Biochemist: The target is an L,D-TPase catalytic domain-containing protein from Oceanospirillales: MDSEPEFYCSQDKPCGNDVNAYLSLANNPAVEYLDLKQQEFTEDILLSFPPQIPSIRQDIFVYSPRINVWAAYSSTGQLVGMGRASGGQDWCADTNSHCRTPDGAFRIYRKGTSKCYSNTYPIGEGGAPMPYCMFFRQGYAIHGSDHVPNRPASHGCIRVRVDAAKWLHQEFIDYGSTVVVLPY

The starting minibinder is: MSDDDDEDIEEAFEEFIKEMKKFRKDVQDVPEDERDKLLRQFYAIKLKEFLQFIIKKKKKKKKKKDDD

Computed backbone of the complex, before any changes:
Amino acid sequence: MDSEPEFYCSQDKPCGNDVNAYLSLANNPAVEYLDLKQQEFTEDILLSFPPQIPSIRQDIFVYSPRINVWAAYSSTGQLVGMGRASGGQDWCADTNSHCRTPDGAFRIYRKGTSKCYSNTYPIGEGGAPMPYCMFFRQGYAIHGSDHVPNRPASHGCIRVRVDAAKWLHQEFIDYGSTVVVLPY
Amino acid sequence: MSDDDDEDIEEAFEEFIKEMKKFRKDVQDVPEDERDKLLRQFYAIKLKEFLQFIIKKKKKKKKKKDDD
């Protein structure tokens, strides 16, 4: 089973001081893929998302393809969710084109259900499930997947674990929510 | 017809990383426990500024395009 650390706060289970201990991480073996302790402030890695930033006055979903992590910041700047993410890879052989997730800021304009489905990719295979899809630009969406490797591996959608997608869909992301995709 | 906004965001990201490296060097003589707090505080501030830069840049470009 997946042993990698993810967390999602809610009104019933609010974030506690354990978020700081979890994220500061000298003693948490489950955080190696965030690499905060070993590569703080290196040129190649955006460091682990801090548990608090100054308020941006809106809820923000952030995806970093460099460290393969999504983060959810509340309007007060508190980190309220974090997990593994796999966005678009550099090159898609089936389309013979580049397929990185576009960087920048976007707004969620459509939310599907747990039965959301793509008929487009993979090409020639009848499409794929996209549970809890949350579209932010054209055909690009955040959605659940059983396959979320620690590298960008999609045609451009941001894959997250199905439990994370459900939480995002039900608890954090609404119509008009801001999505930020950081540079590769 | 490349998207110049993507290049601007990538350049700002490189500058953000460079600023973090410079600040780490600037505080290297501070005692270790105080240094870690300063680095984490500085990072949180710069990350917020960078996220806000991205958000504002896309709003300005989309608004200008819609006005045409």

Structural biologist: Every structure and outcome here comes from computer prediction, not from measurement.

Biochemist: In the binder's second helix, I45 grazes target P54, and L51 rests against target I56, V62 and V180. Would I45K/L51S be predicted to bind more strongly?

Structural biologist: No, far more weakly. The binder adopts a different pose, with K45 making no lasting contact and S51 beside target P54. Serine is probably too small and polar for leucine's hydrophobic patch, though K45 may contribute.

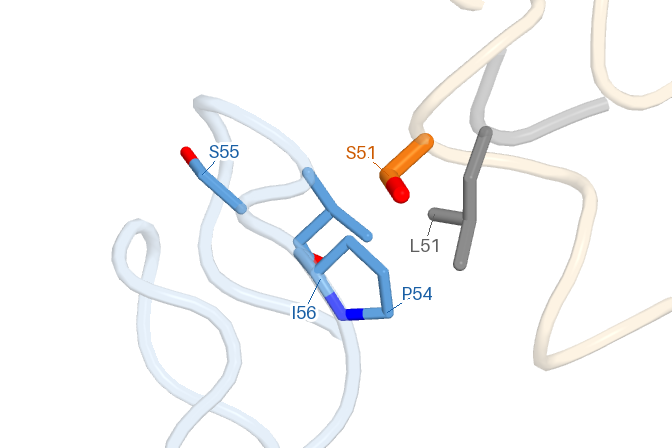
L51S near target P54, S55 and I56, with the old binder overlaid on the new pose (old side chain gray, new orange, target blue). Each close-up shows one of several predicted models, with close polar atoms joined by dashes; the text goes by what most predictions agree on, which may be fewer bonds.

Biochemist: Binder Y43 lies against target L46, L47 and P50 and hydrogen-bonds to that leucine 47's backbone. Judge Y43K/L51Y, which also replaces the leucine on the hydrophobic patch: does predicted binding drop?

Structural biologist: Yes, steeply, and no reliable pose emerges. Lysine puts a charge against nonpolar residues, and tyrosine may be too bulky at 51.

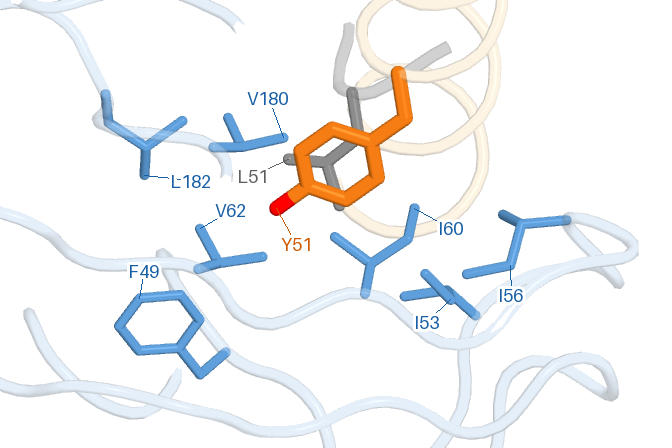
L51Y with target I56, V62 and V180.

Biochemist: Binder K48 lies along target I53, P54 and I56, and binder I54 meets target G104, A105 and V180. Is Y43M/K48A/I54V expected to increase affinity?

Structural biologist: No, a decrease is expected. On the target, M43 keeps only P50, A48 loses I56, and V54 keeps only A105. Binder Q52 gains a hydrogen bond to the backbone of target S55, apparently not enough to offset the combined losses.

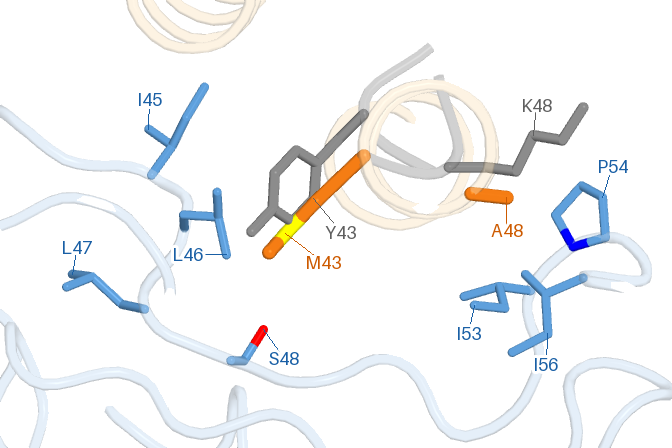
Y43M and K48A with target L46, L47, I53, P54 and I56.

Biochemist: Binder R40 brushes target L36, and binder L47 sits on target P50. Tell me plainly whether R40W/L47Q helps or harms.

Structural biologist: It harms predicted binding badly, leaving no dependable pose. Polar glutamine may suit the proline ring poorly, or tryptophan may crowd the interface.

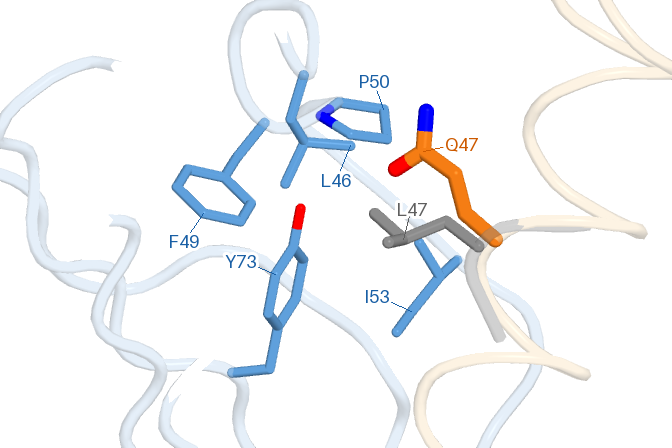
L47Q, overlaid on the parent's pose, with target F49, P50 and Y73.

Biochemist: Binder I9, in the first helix, skims target P183, while binder I55 contacts target I60, T178 and V180. How does I9L/Y43F/I55L change binding?

Structural biologist: It leaves predicted binding about as is, so the parent sequence stays. The pose shifts: L9 meets target D103 and P183, and binder L47 reaches target Y73, while F43 and L55 touch only lightly. Gains and losses may cancel, and Y43's hydrogen bond looks dispensable here.

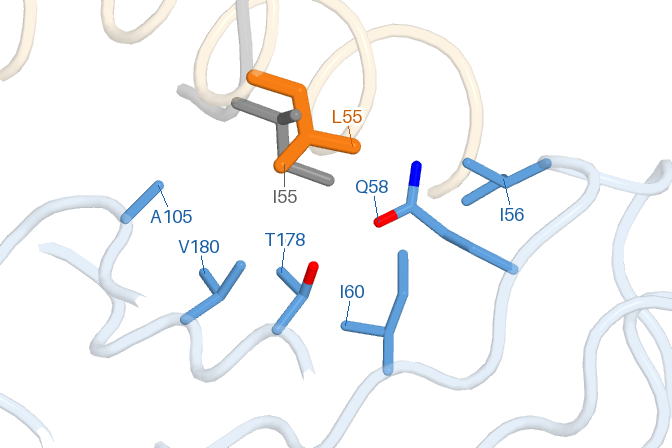
I55L with target I56, Q58, I60, A105 and T178.

Biochemist: Binder D6 sits near the similarly charged target D103, while binder R40 and I45 make only glancing contacts. Classify D6R/R40M/I45M: enhancing, reducing or neutral?

Structural biologist: Strongly affinity-reducing in the prediction, with no trustworthy pose. The contacts don't explain it, since arginine should relieve the repulsion.

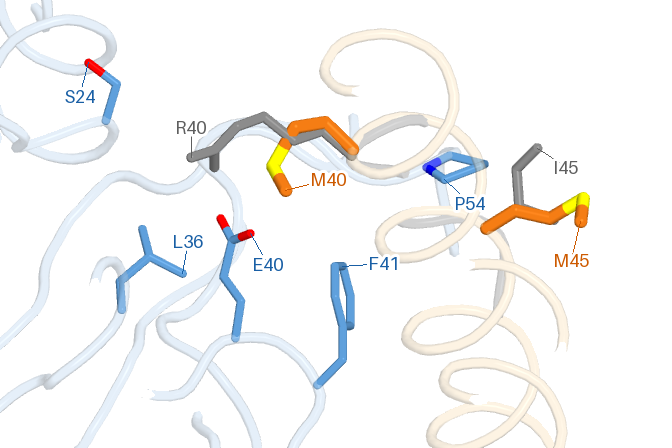
R40M and I45M, overlaid on the parent's pose, with target L36, F41 and P54.

Biochemist: Binder K58 touches target A105. If the binder carried Y43P/K48L/K58L, also replacing the side chains against target P50 and I53, would binding strengthen?

Structural biologist: No, it is predicted to weaken greatly, and the binder cannot be placed with confidence. Proline within the second helix is the obvious suspect because it disrupts backbone hydrogen bonding, but it isn't tested alone.

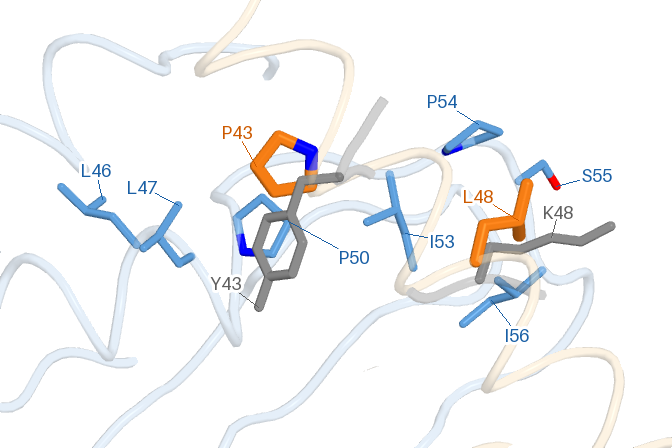
Y43P and K48L with target L46, L47, P50, I53, P54 and I56.

Biochemist: In the binder's first helix, F13 contacts target R66 and P183, and R24 contacts target F41. Judge D6E/F13N/R24E: does predicted binding drop?

Structural biologist: Yes, sharply, with no convincing pose. Asparagine lacks the ring's broad packing surface, and the binder grows more negative opposite an acidic stretch of the target. Either could matter.

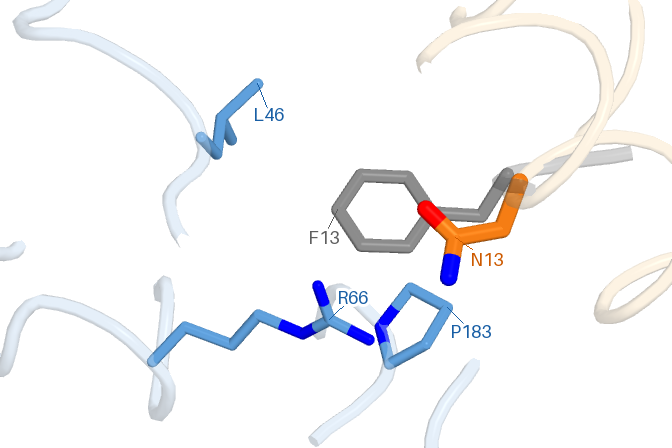
F13N, overlaid on the parent's pose, with target L46, R66 and P183.

Biochemist: Binder E14 just reaches target R66, as binder I45 does target P54. Is E14I/I45Y expected to increase affinity?

Structural biologist: No real change is expected, and neither substitution is kept. I14 has no persistent contact, and Y45 still only grazes target P54. Both positions seem peripheral in this pose.

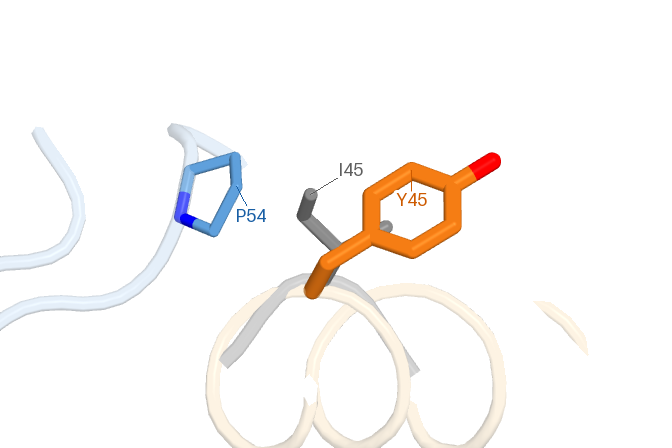
I45Y beside target P54.

Biochemist: Binder L51 and I55, a helical turn apart, share target V180. Does L51T/I55T help or harm?

Structural biologist: It does severe harm to predicted binding, and no pose is credible. Threonines probably cover too little of this nonpolar surface while bringing hydroxyls that are costly to bury.

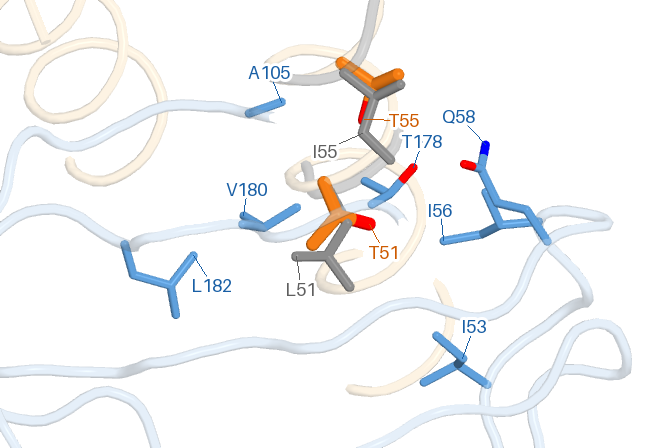
L51T and I55T, overlaid on the parent's pose, with target I56, T178 and V180.

Biochemist: Binder I17, K48 and K58 touch target E43, the I53–I56 loop and A105, respectively. Briefly, what does I17L/K48M/K58W do?

Structural biologist: It erodes predicted binding. L17 only brushes target R66, M48 keeps the loop contacts, and W58 spans target A105, F106 and R107, hydrogen-bonding to A105's backbone. However, binder I55 loses target V180. The bulky ring may disturb nearby packing, though the contacts don't settle it.

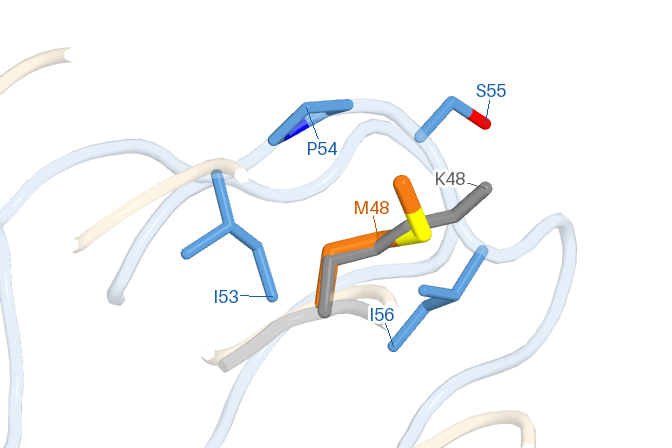
K48M with target I53, P54, S55 and I56.

Biochemist: Binder K21 forms a salt bridge with target E43, and binder I55 covers target I60, T178 and V180. How would you classify K21P/I55V?

Structural biologist: As strongly affinity-reducing, by prediction. The pose shifts, the salt bridge disappears, V55 makes only faint contacts, and binder Y43 loses target L46. Proline may distort the first helix, and valine may be too short.

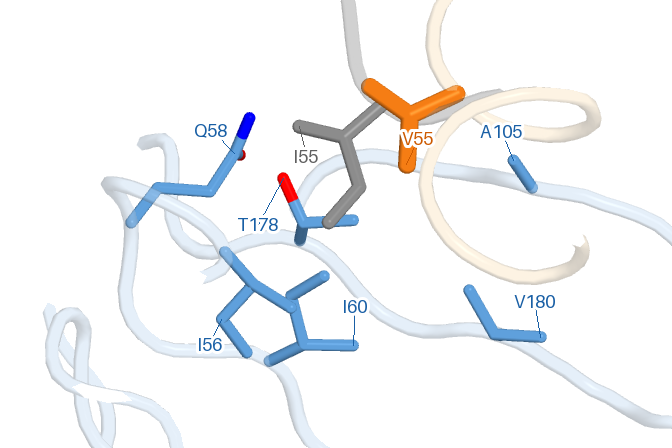
I55V with target I56, Q58, I60, A105, T178 and V180.

Biochemist: Binder D36 has no regular partner, and binder K58 touches only target A105. Would D36M/K58R bind more strongly?

Structural biologist: Yes, it is predicted to, and it becomes the parent sequence. R58 lies along target A105, F106 and R107, hydrogen-bonding to F106's backbone and to T178. Binder F13, K21 and L47 also gain target L182, L46 and Y73, respectively. Arginine's hydrogen bonds plausibly outweigh repulsion from target R107. M36 still has no partner, although its effect isn't separated out.

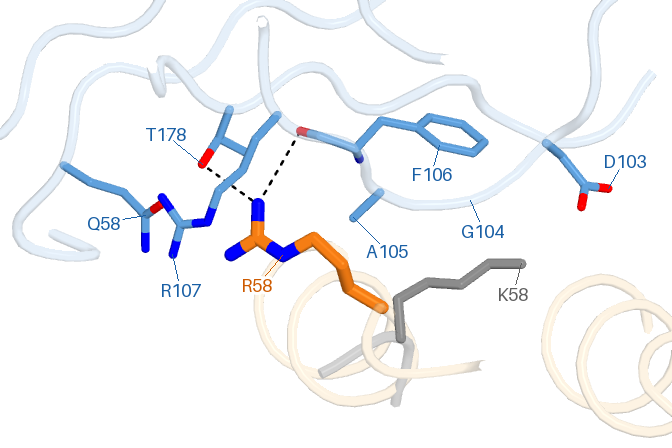
K58R with target A105, F106, R107 and T178.

Biochemist: In this parent, binder L51 retains target I56, V62 and V180, and binder I54 contacts target G104 and V180. Does predicted binding drop with L51I/I54Q?

Structural biologist: Yes, it drops. In a shifted pose, I51 touches target I56 and I60, while Q54 keeps target G104 and hydrogen-bonds to the backbone of target V181. Neither holds target V180, suggesting that leucine's shape matters and that the hydrogen bond cannot replace the packing.

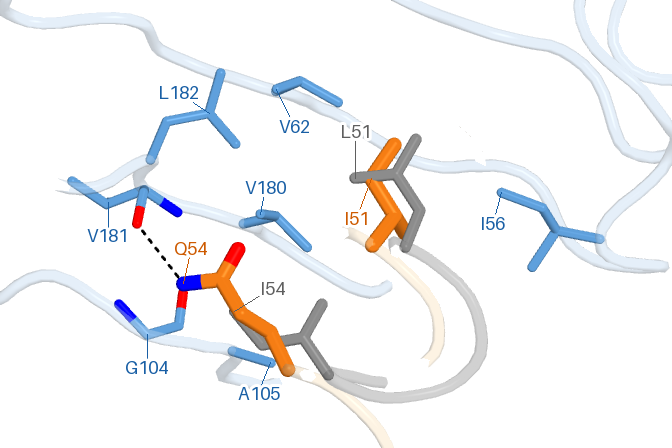
L51I and I54Q with target I56, V62, G104, V180 and V181.

Biochemist: Binder I9 now rests on target P183, binder L39 has no consistent partner, and binder I54 borders target V180. Is I9M/L39Y/I54G expected to increase affinity?

Structural biologist: No, a large decrease is expected. The pose shifts, M9 and G54 merely skim target P183 and A105, respectively, and Y39 finds no partner. Binder E14 also loses the parent's salt bridge to target R66. Glycine likely costs both packing and helix stability.

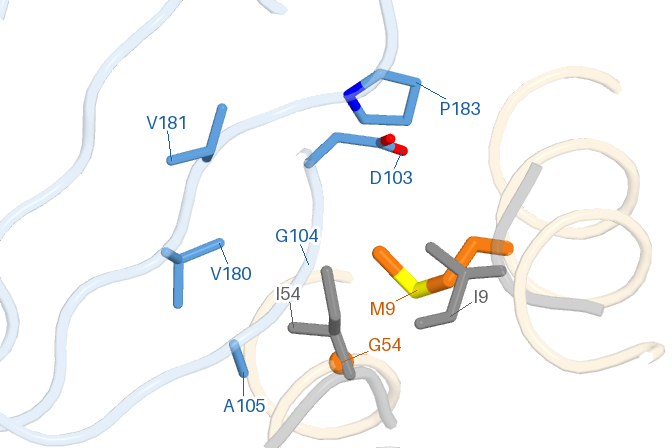
I9M and I54G with target G104, A105, V180 and P183.

Biochemist: Binder D6 still faces target D103, binder F13 contacts target R66, L182 and P183, and binder R40 now lacks a stable contact. Does D6L/F13Y/R40L help or harm?

Structural biologist: It helps predicted binding, and all three join the parent sequence. L6 removes a charge clash, Y13 keeps the ring's partners, and L40 settles against target L47 and P50. The pose shifts, taking binder L47 off target P50, but binder R24 forms salt bridges with target E43 and D44, and binder M36 meets target E43. No single substitution can take the credit. Mutants with tryptophan or methionine at 40, or arginine or glutamate at 6, fare poorly, so the particular side chain or its company probably matters.

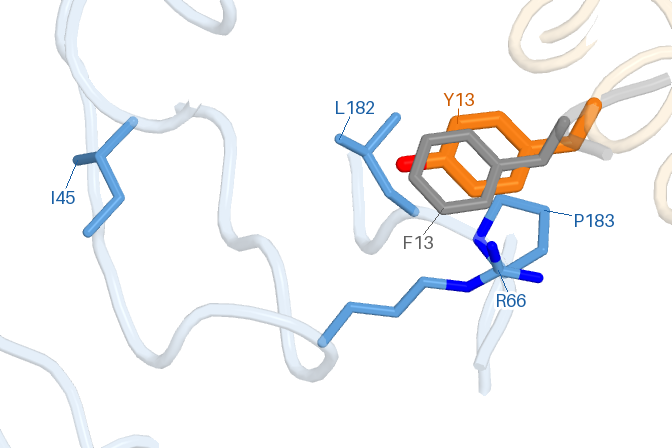
F13Y with target R66, L182 and P183.

Biochemist: Binder I17 now grazes target R66, binder K48 lines target I53, P54 and I56, and binder I54 meets target G104 and V180. How does I17L/K48S/I54V change binding?

Structural biologist: Predicted binding stays about level, so the parent sequence stands. L17 still grazes target R66, S48 trades target I56 for a hydrogen bond to P54's backbone, and V54 contacts target A105 and V180. Keeping V180 may be why valine is tolerated here.

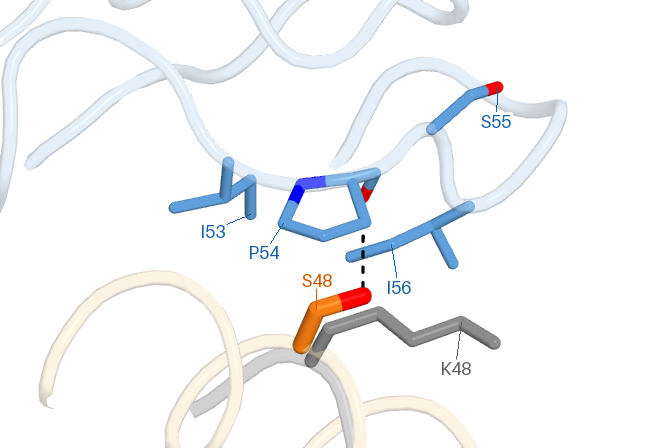
K48S with target I53, P54, S55 and I56.

Biochemist: Which design is best overall?

Structural biologist: The one carrying D6L/F13Y/D36M/R40L/K58R, which has a confidently modelled interface and is predicted to bind better than the start: MSDDDLEDIEEAYEEFIKEMKKFRKDVQDVPEDERMKLLLQFYAIKLKEFLQFIIKKRKKKKKKKDDD

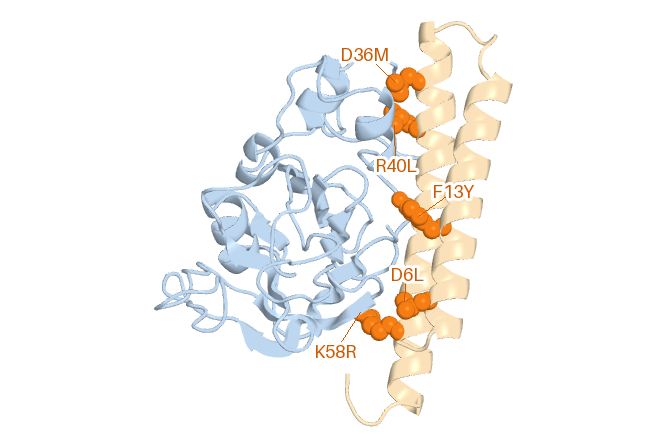
The final complex, with the target pale blue, the binder pale orange and the substituted side chains as orange spheres.

Biochemist: What does this target want from a binder?

Structural biologist: The predictions favor a hydrophobic second-helix face: leucine at binder position 51 against target I56, V62 and V180, isoleucine or valine at 54, and isoleucine or leucine at 55. They favor leucines at 40 and 47 and an aromatic ring at 43, covering the target from L47 to P50 and Y73, plus arginine at 58 for hydrogen bonds to target F106 and T178.

On the first helix, they favor an aromatic ring at 13 against target R66, L182 and P183, arginine at 24 facing target E43 and D44, and leucine at 6 near target D103. Binder positions 17, 45 and 48 tolerate some change. Since substitutions always come in groups, each preference is an inference, but the predictions argue against proline or glycine within the helices, and against small polar residues at binder positions 13, 51 and 55.